# Nanobody substitutions at the surface of UMP-CMP kinase

A helical lysine, contacted by five residues of the starting nanobody, distinguished this site on UMP-CMP kinase from Pentapetalae. All structures, and all increases, decreases and neutral effects described here, were computed rather than measured.

Target sequence: MTEKRPTVVFVLGGPGCGKGTQCANIVQHFGFTHLSAGDLLRAEIKSGSENGTMIQNMIKEGKIVPSEVTIKLLQKAMQESGNDKFLIDGFPRNEENRAAFEAVTKIEPEFVLFFDCSEEEMERRLLNRNQGREDDNIETIRKRFKVFLESSLPVVEYYNSKEKVRKIDAGKSVEEVFEAVKVIFTSNSEKATV

Starting nanobody: QVQLVESGGRLVQTGGSLRLSCAASGDTYGIYIMGWFRQAPGKEREFVAAILLNNGITYYADSVAGRFTISRDNAKNTVALQMNSLKPEDTAIYYCAADVKDDLDEDYEYWGQGTQVTVSS

This is the structural model for those sequences.
Amino acid sequence: MTEKRPTVVFVLGGPGCGKGTQCANIVQHFGFTHLSAGDLLRAEIKSGSENGTMIQNMIKEGKIVPSEVTIKLLQKAMQESGNDKFLIDGFPRNEENRAAFEAVTKIEPEFVLFFDCSEEEMERRLLNRNQGREDDNIETIRKRFKVFLESSLPVVEYYNSKEKVRKIDAGKSVEEVFEAVKVIFTSNSEKATV
Amino acid sequence: QVQLVESGGRLVQTGGSLRLSCAASGDTYGIYIMGWFRQAPGKEREFVAAILLNNGITYYADSVAGRFTISRDNAKNTVALQMNSLKPEDTAIYYCAADVKDDLDEDYEYWGQGTQVTVSS
């Protein structure tokens, strides 16, 4: 029996960069399973499980959810899936997440898909989706972008030093962005097939 | 806005089976999770099952695990709850719920009107 190594692609990009739309396209076109770390955490909490209650209490107390909690949710999702190709979104968000994932799972990503979009374009897209108190939304958007830059860019730089980053200009149209994505997945898939 | 409409609740005998359905309509674009809750008379609403719409990962309350199966049809924006080996304690109003992608939020934003399930002894 030949053991098949799972293919993991980390999907990184700031808020409003269009990651969700592109992940859906990749799932449909290339047969990946899309795992959102945030969705897994939220769903665990909403289920009221012992694990979910523990996570909820940490958040209520202002504690940082340990990387191991999120990694175990991702690992369980991958193990219980019938698929061997995964897009992981919303994780890693920092260097500690990255290092812990590789130590716990022994999985190195095939590559990192990085959606690069300017703060101005992200703000424009997020404001078009949100209605109501725009000043409050703008401040929240800028804070999220700043956190992304401070925490997640070192992860991108780490993988860039290993030539594993595939950068996408996410300021273009959905269709133009997906054409670039298809090129990346087609070339990397052909290399991985051997 | 999102509307959720449940169907399929009825009277069944202990040991029987029943399938509930929930259809989402309206502005369904951001919905990432749908689920089922139930409320028996005089009790608090409790979680039953949920499913992530993008990958099909499921969650179950311990009381229904192995007996109930949640499933989705993304093309129709529906979820179903197959309930097998029903017990009198499964008697409740069953509510469909859905939530949109956001920061960590414990509550579901959208709720249906509920459908009555009664399991006779």

Numbering is sequential along each chain, without an antibody scheme. The lysine, target K46, shared its helix with charged D39 and R42 and small A43 and S47. Each candidate carried substitutions in the nanobody and was compared with the baseline, the best design up to that point.

## 1. Positions 59, 106 and 108

The first candidate combined Y to A at position 59, E to D at 106 and Y to M at 108. Y59 in CDR2 had contacted target A43 and S47; in CDR3, E106 had hydrogen-bonded to target Q56 and Y108 had touched K46.

Predicted affinity decreased sharply. No reliable pose emerged, and the substitutions could not be judged separately.

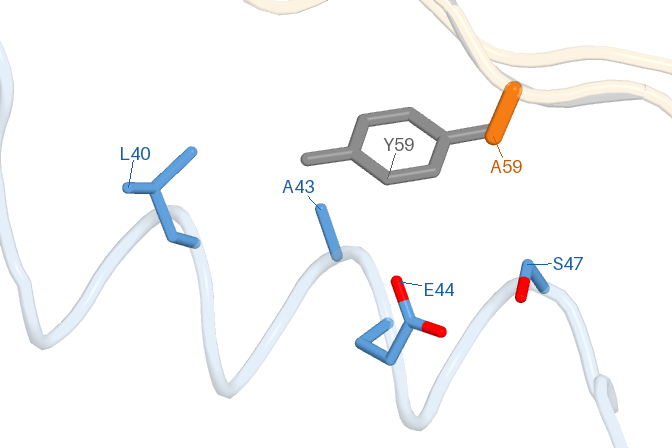
Y to A at 59, overlaid on the baseline pose near target A43 and S47, with the old side chain gray, the new orange and target residues blue. Each close-up shows one of several predicted models, with close polar atoms joined by dashes; the description keeps to bonds found in a majority of the models.

## 2. Positions 99, 107 and 108

D to V at position 99, D to G at 107 and Y to K at 108 altered three partners of target K46, held by a salt bridge, a backbone hydrogen bond and packing, respectively.

The combination was expected to hurt greatly. Its placement was uncertain, but removing two acids and adding a lysine plausibly disfavored the positive K46.

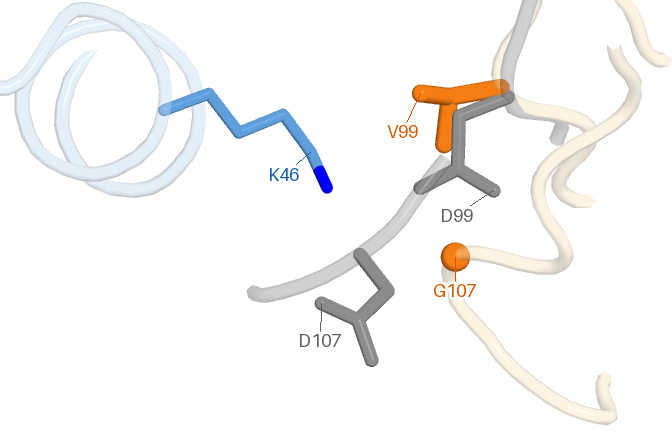
D to V at 99 and D to G at 107, overlaid on the baseline pose at target K46.

## 3. Position 33

I to E at position 33 replaced a CDR1 side chain resting on target A43 and K46.

A large decrease in predicted affinity followed, with no dependable pose. Despite the nearby lysine, burying a carboxylate against alanine probably cost too much desolvation.

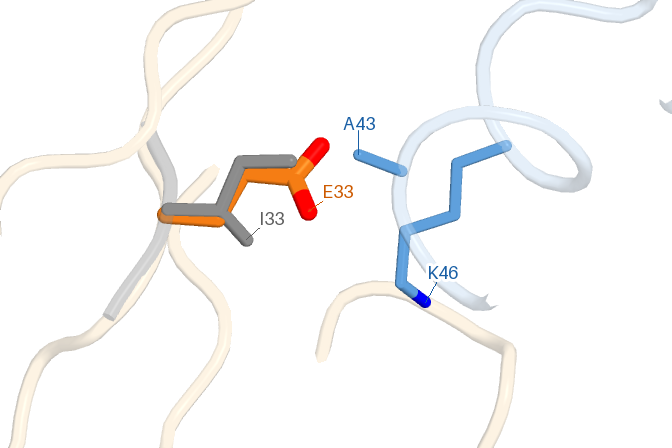
I to E at 33, overlaid on the baseline pose beside target A43 and K46.

## 4. Positions 52, 55 and 106

This candidate carried L to R at position 52, N to H at 55 and E to A at 106. L52 had touched target A43, while N55 and E106 had hydrogen-bonded to the target's H34 backbone and Q56, respectively.

Predicted affinity decreased steeply, and the complex could not be modelled confidently. A bulky charge against A43 was one possible cause.

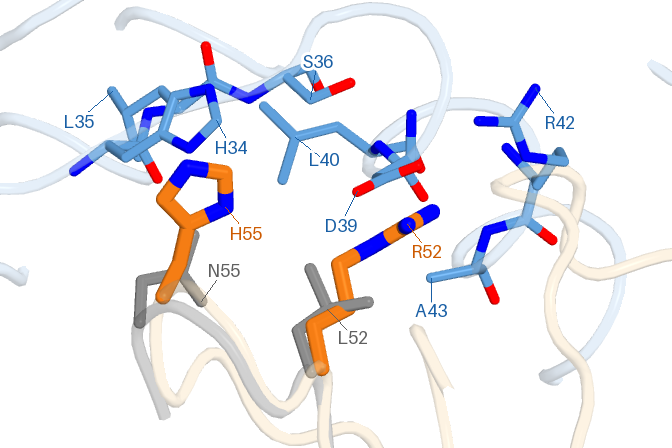
L to R at 52 and N to H at 55, overlaid on the baseline pose near target H34 and A43.

## 5. Positions 59, 104 and 108

Y to S at position 59, L to D at 104 and Y to F at 108 changed residues lying against target A43 and S47, R42 and I59, and K46, respectively.

These were expected to hurt severely. No trustworthy pose was available, though the loss of nonpolar surface at 59 and 104 may have contributed.

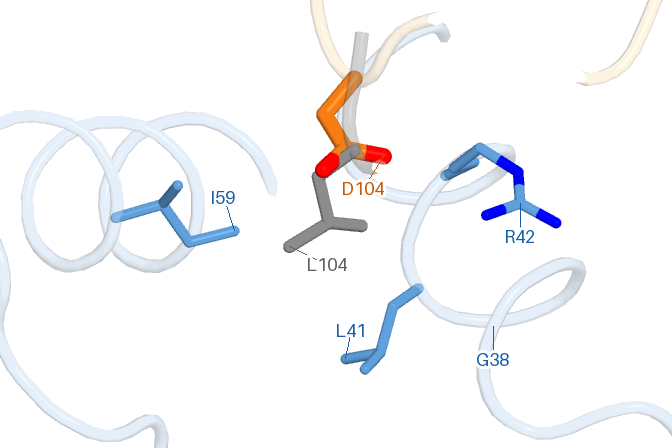
L to D at 104, with target R42 and I59.

## 6. Position 52

L to T at position 52 shortened a CDR2 residue contacting target A43.

This alone greatly decreased predicted affinity and left the pose unresolved. Covering the small alanine probably required leucine's reach and nonpolar character.

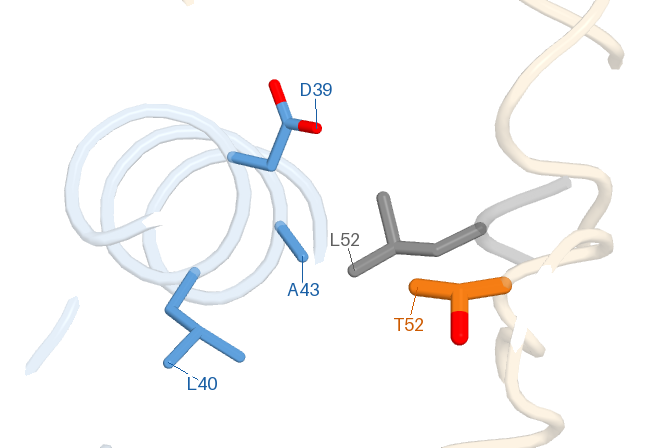
L to T at 52, with target D39, L40 and A43.

## 7. Positions 57, 103 and 108

I to M at position 57 accompanied D to P at 103 and Y to N at 108. I57 had contacted target A77, D103 had grazed R42, and Y108 had rested on K46.

Predicted affinity increased, and this candidate became the baseline. The pose shifted: M57 reached target L40 as well as A77, P103 met R129, and N108 had no persistent partner. Framework F37 and F47 now touched target K46, while L104 left R42 and I59 for L126 and I141. Proline may have stiffened CDR3, but no substitution could be credited individually.

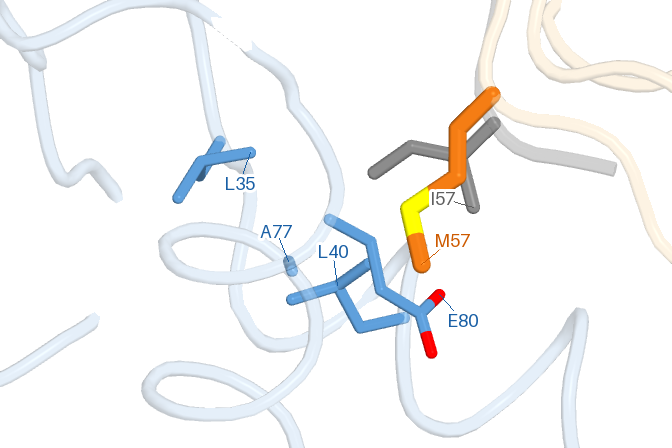
I to M at 57, with target L40 and A77.

## 8. Positions 104, 107 and 109

Next came L to D at position 104, D to E at 107 and E to R at 109. L104 had contacted target L126, I141 and, through its backbone, R144. D107 and E109 had formed salt bridges with target R42 and K46, respectively.

The set was expected to hurt badly. E107 kept its bridge and D104 gained one with target R144, but D104 approached target D136 and R109 faced K46. These like-charge pairs, with the lost leucine packing, probably outweighed the gain.

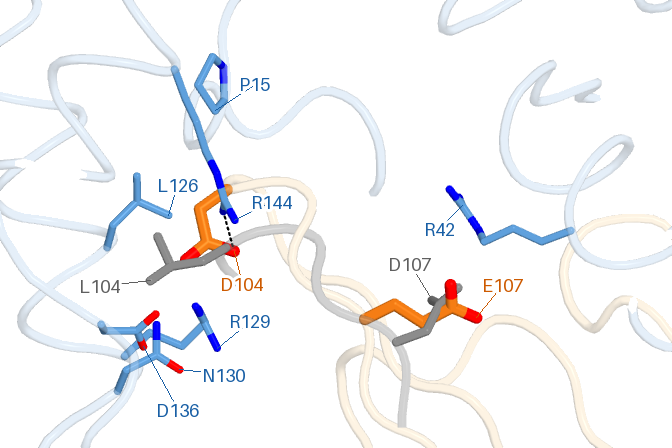
L to D at 104 and D to E at 107, with target R42, D136 and R144.

## 9. Position 107

D to V at position 107 replaced the acid that lay against target R42 and formed a salt bridge with it.

The substitution was expected to help and was carried into the baseline. V107 still touched target R42, and L104 gained packing against R144. Valine may have covered the arginine's aliphatic stem at a lower desolvation cost.

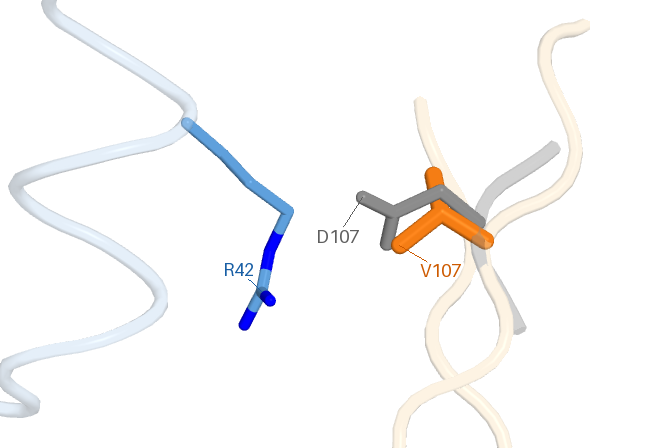
D to V at 107, beside target R42.

## 10. Positions 32, 59 and 99

Y to R at position 32 joined Y to I at 59 and D to Y at 99. Y32 had covered target D39 and R42, hydrogen-bonding to the latter; Y59 had spanned A43 and S47; D99 had paired with K46.

Predicted affinity decreased. R32 formed a salt bridge with target D39, but K101 lost its own. I59 missed target S47, and Y99 offered K46 only packing, so weaker engagement of this helix was a likely cause.

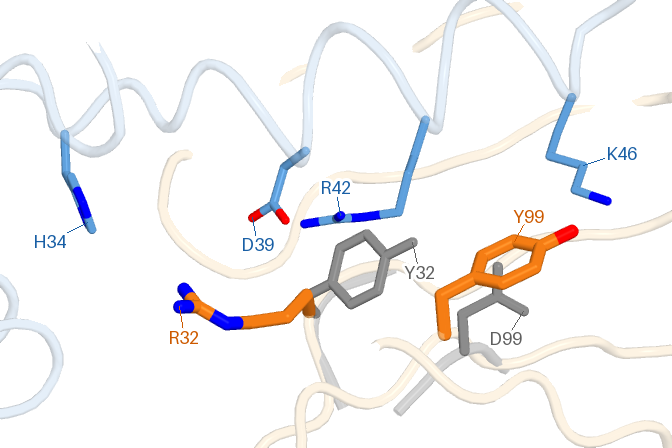
Y to R at 32 and D to Y at 99, with target D39, R42 and K46.

## 11. Position 32

Y to N at position 32 removed the ring lying across target D39 and R42.

Predicted affinity was essentially unchanged, and the baseline stood. N32 hydrogen-bonded to target D39 and D99 gained a salt bridge with R42, perhaps offsetting the lost bridge between K101 and target D39.

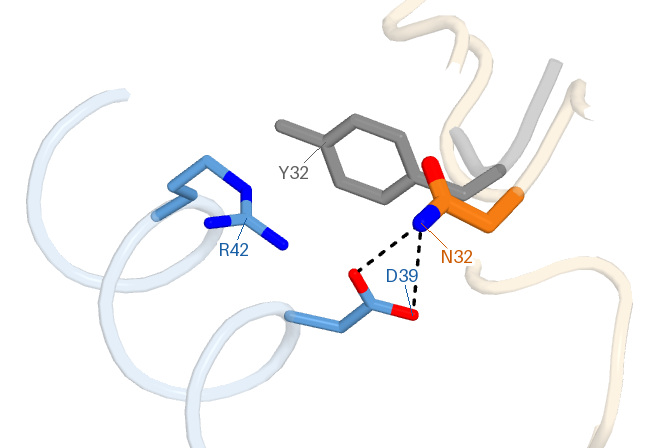
Y to N at 32, with target D39 and R42.

## 12. Positions 29, 32 and 105

The substitutions were Y to R at position 29, Y to F at 32 and D to E at 105. Y29 and Y32 had packed against and hydrogen-bonded to target R129 and R42, respectively; D105 had paired with R93.

The predicted effect was neutral, and none was retained. R29 lacked a stable partner, F32 preserved its packing, and E105 only brushed target R144. A new bridge from D99 to target R42 may have compensated.

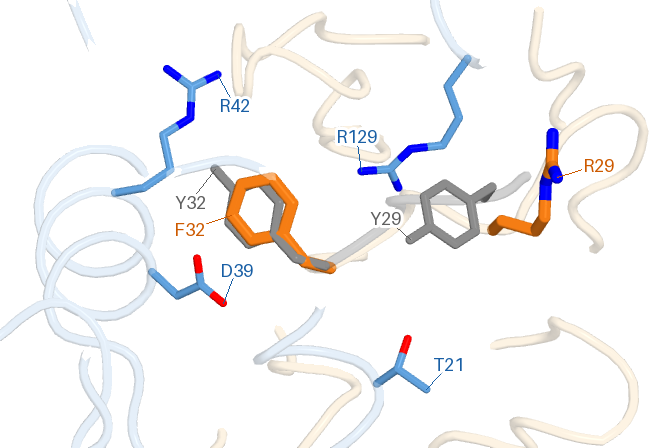
Y to F at 32 and Y to R at 29, with target D39, R42 and R129.

## 13. Positions 55, 99 and 103

N to T at position 55, D to G at 99 and P to L at 103 affected a hydrogen bond to the target's H34 backbone, the bridge to K46, and packing against L126 and R129.

Together they were expected to hurt. L103 kept proline's partners, but T55 only skimmed the target strand and G99 had no lasting contact. The missing polar interactions offered a plausible explanation.

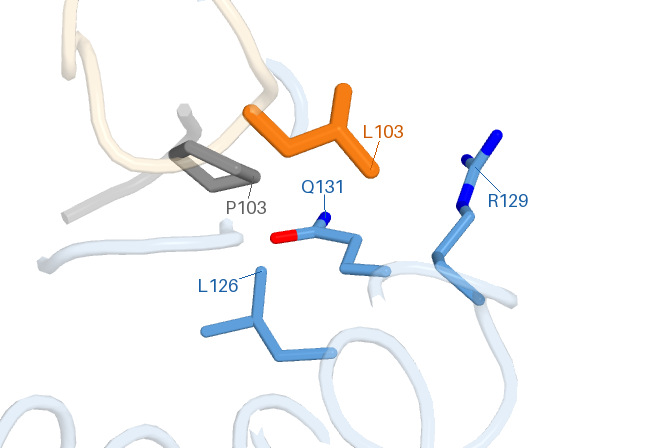
P to L at 103, with target L126 and R129.

## 14. Position 104

L to F at position 104 enlarged the residue nestled against target L126 and R144.

Predicted affinity held level, leaving the baseline in place. F104 extended to target P15, G16, M122 and neighboring residues, while P103 lost L126 and R129. The pocket apparently accepted a ring without net benefit.

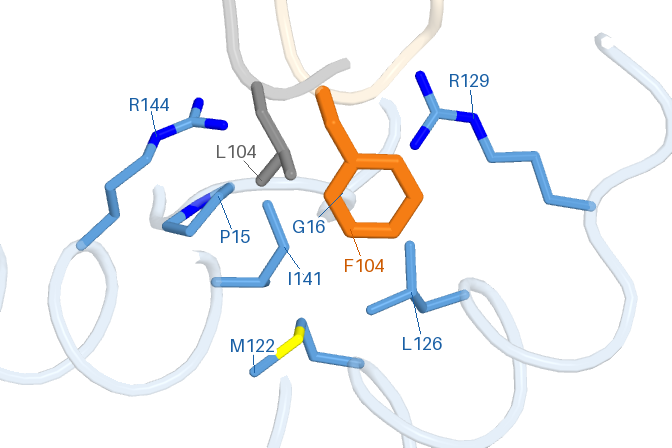
L to F at 104, with target P15, G16, L126 and R144.

## 15. Position 57

M to L at position 57 exchanged the side chain touching target A77.

It was expected neither to help nor to hurt, and methionine stayed. L57 contacted target A77 and E80, suggesting that either nonpolar residue suited this patch.

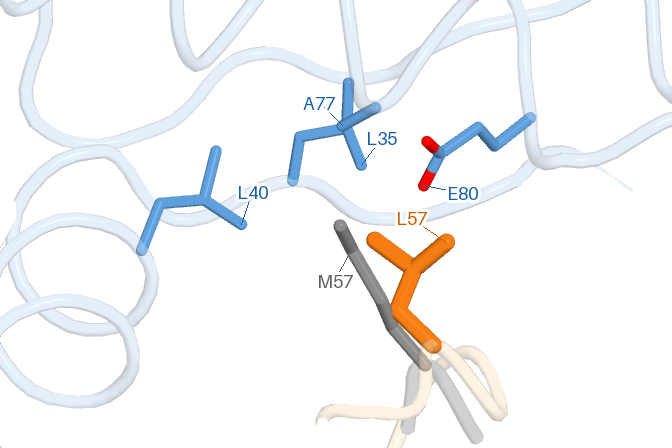
M to L at 57, with target A77 and E80.

## 16. Positions 29, 59 and 104

Y to E at position 29, Y to F at 59 and L to A at 104 replaced partners of target R129, of A43 and S47, and of L126 and R144, respectively.

Predicted affinity decreased. E29 found no consistent partner, F59 missed target S47, and A104 made only marginal contact with I141 and R144. An underfilled pocket may have contributed.

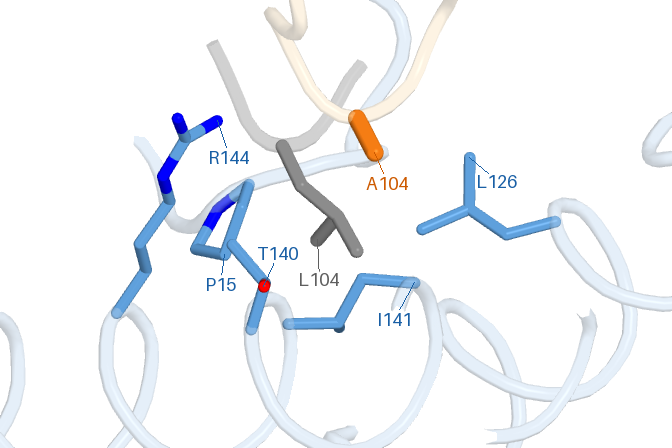
L to A at 104, with target L126, I141 and R144.

## 17. Positions 54, 55 and 59

This candidate carried N to H at positions 54 and 55 and Y to H at 59. Both asparagines had hydrogen-bonded to the target's H34 backbone, and Y59 had covered A43 and S47.

The decrease in predicted affinity was large, and no credible pose remained. Histidine rings may have been unable to reproduce the amides' bonding geometry.

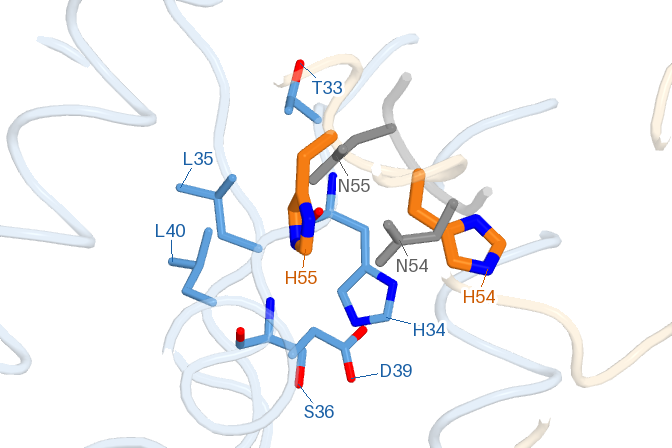
N to H at 54 and 55, with target H34 and L35.

## What the predictions favored

The best design was candidate 9, carrying I to M at 57, D to P at 103, D to V at 107 and Y to N at 108. Its interface was confidently modelled, with predicted affinity far above that of the start.

Final sequence: QVQLVESGGRLVQTGGSLRLSCAASGDTYGIYIMGWFRQAPGKEREFVAAILLNNGMTYYADSVAGRFTISRDNAKNTVALQMNSLKPEDTAIYYCAADVKDPLDEVNEYWGQGTQVTVSS

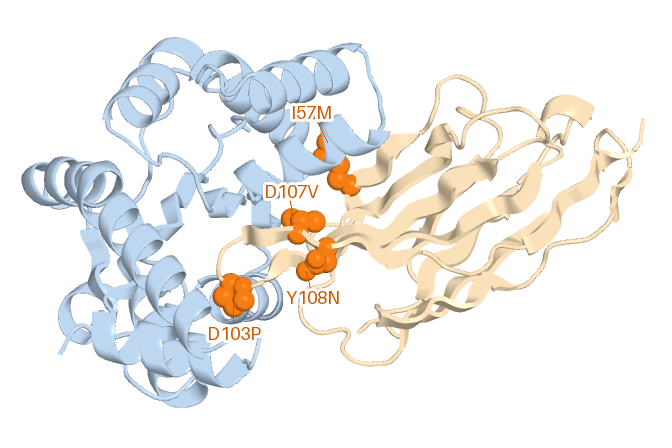
The final complex, with the target pale blue, the nanobody pale orange and substituted side chains as orange spheres.

The predictions favored nonpolar cover for the target helix: I33 and L52 at target A43, and V107 at R42. Glutamate at 33 and threonine at 52 were each strongly disfavored. Position 104 suited leucine or phenylalanine against target L126, position 57 accepted methionine or leucine, and position 32 tolerated asparagine.

Evidence from combined substitutions was less direct. It favored acids at 99 and 109 around target K46, asparagines at 54 and 55 beside the H34 backbone, and tyrosine at 59 across A43 and S47. The changes to avoid, by these predictions, were positive charge facing target K46, a small or acidic residue at 104, and charged residues against target A43.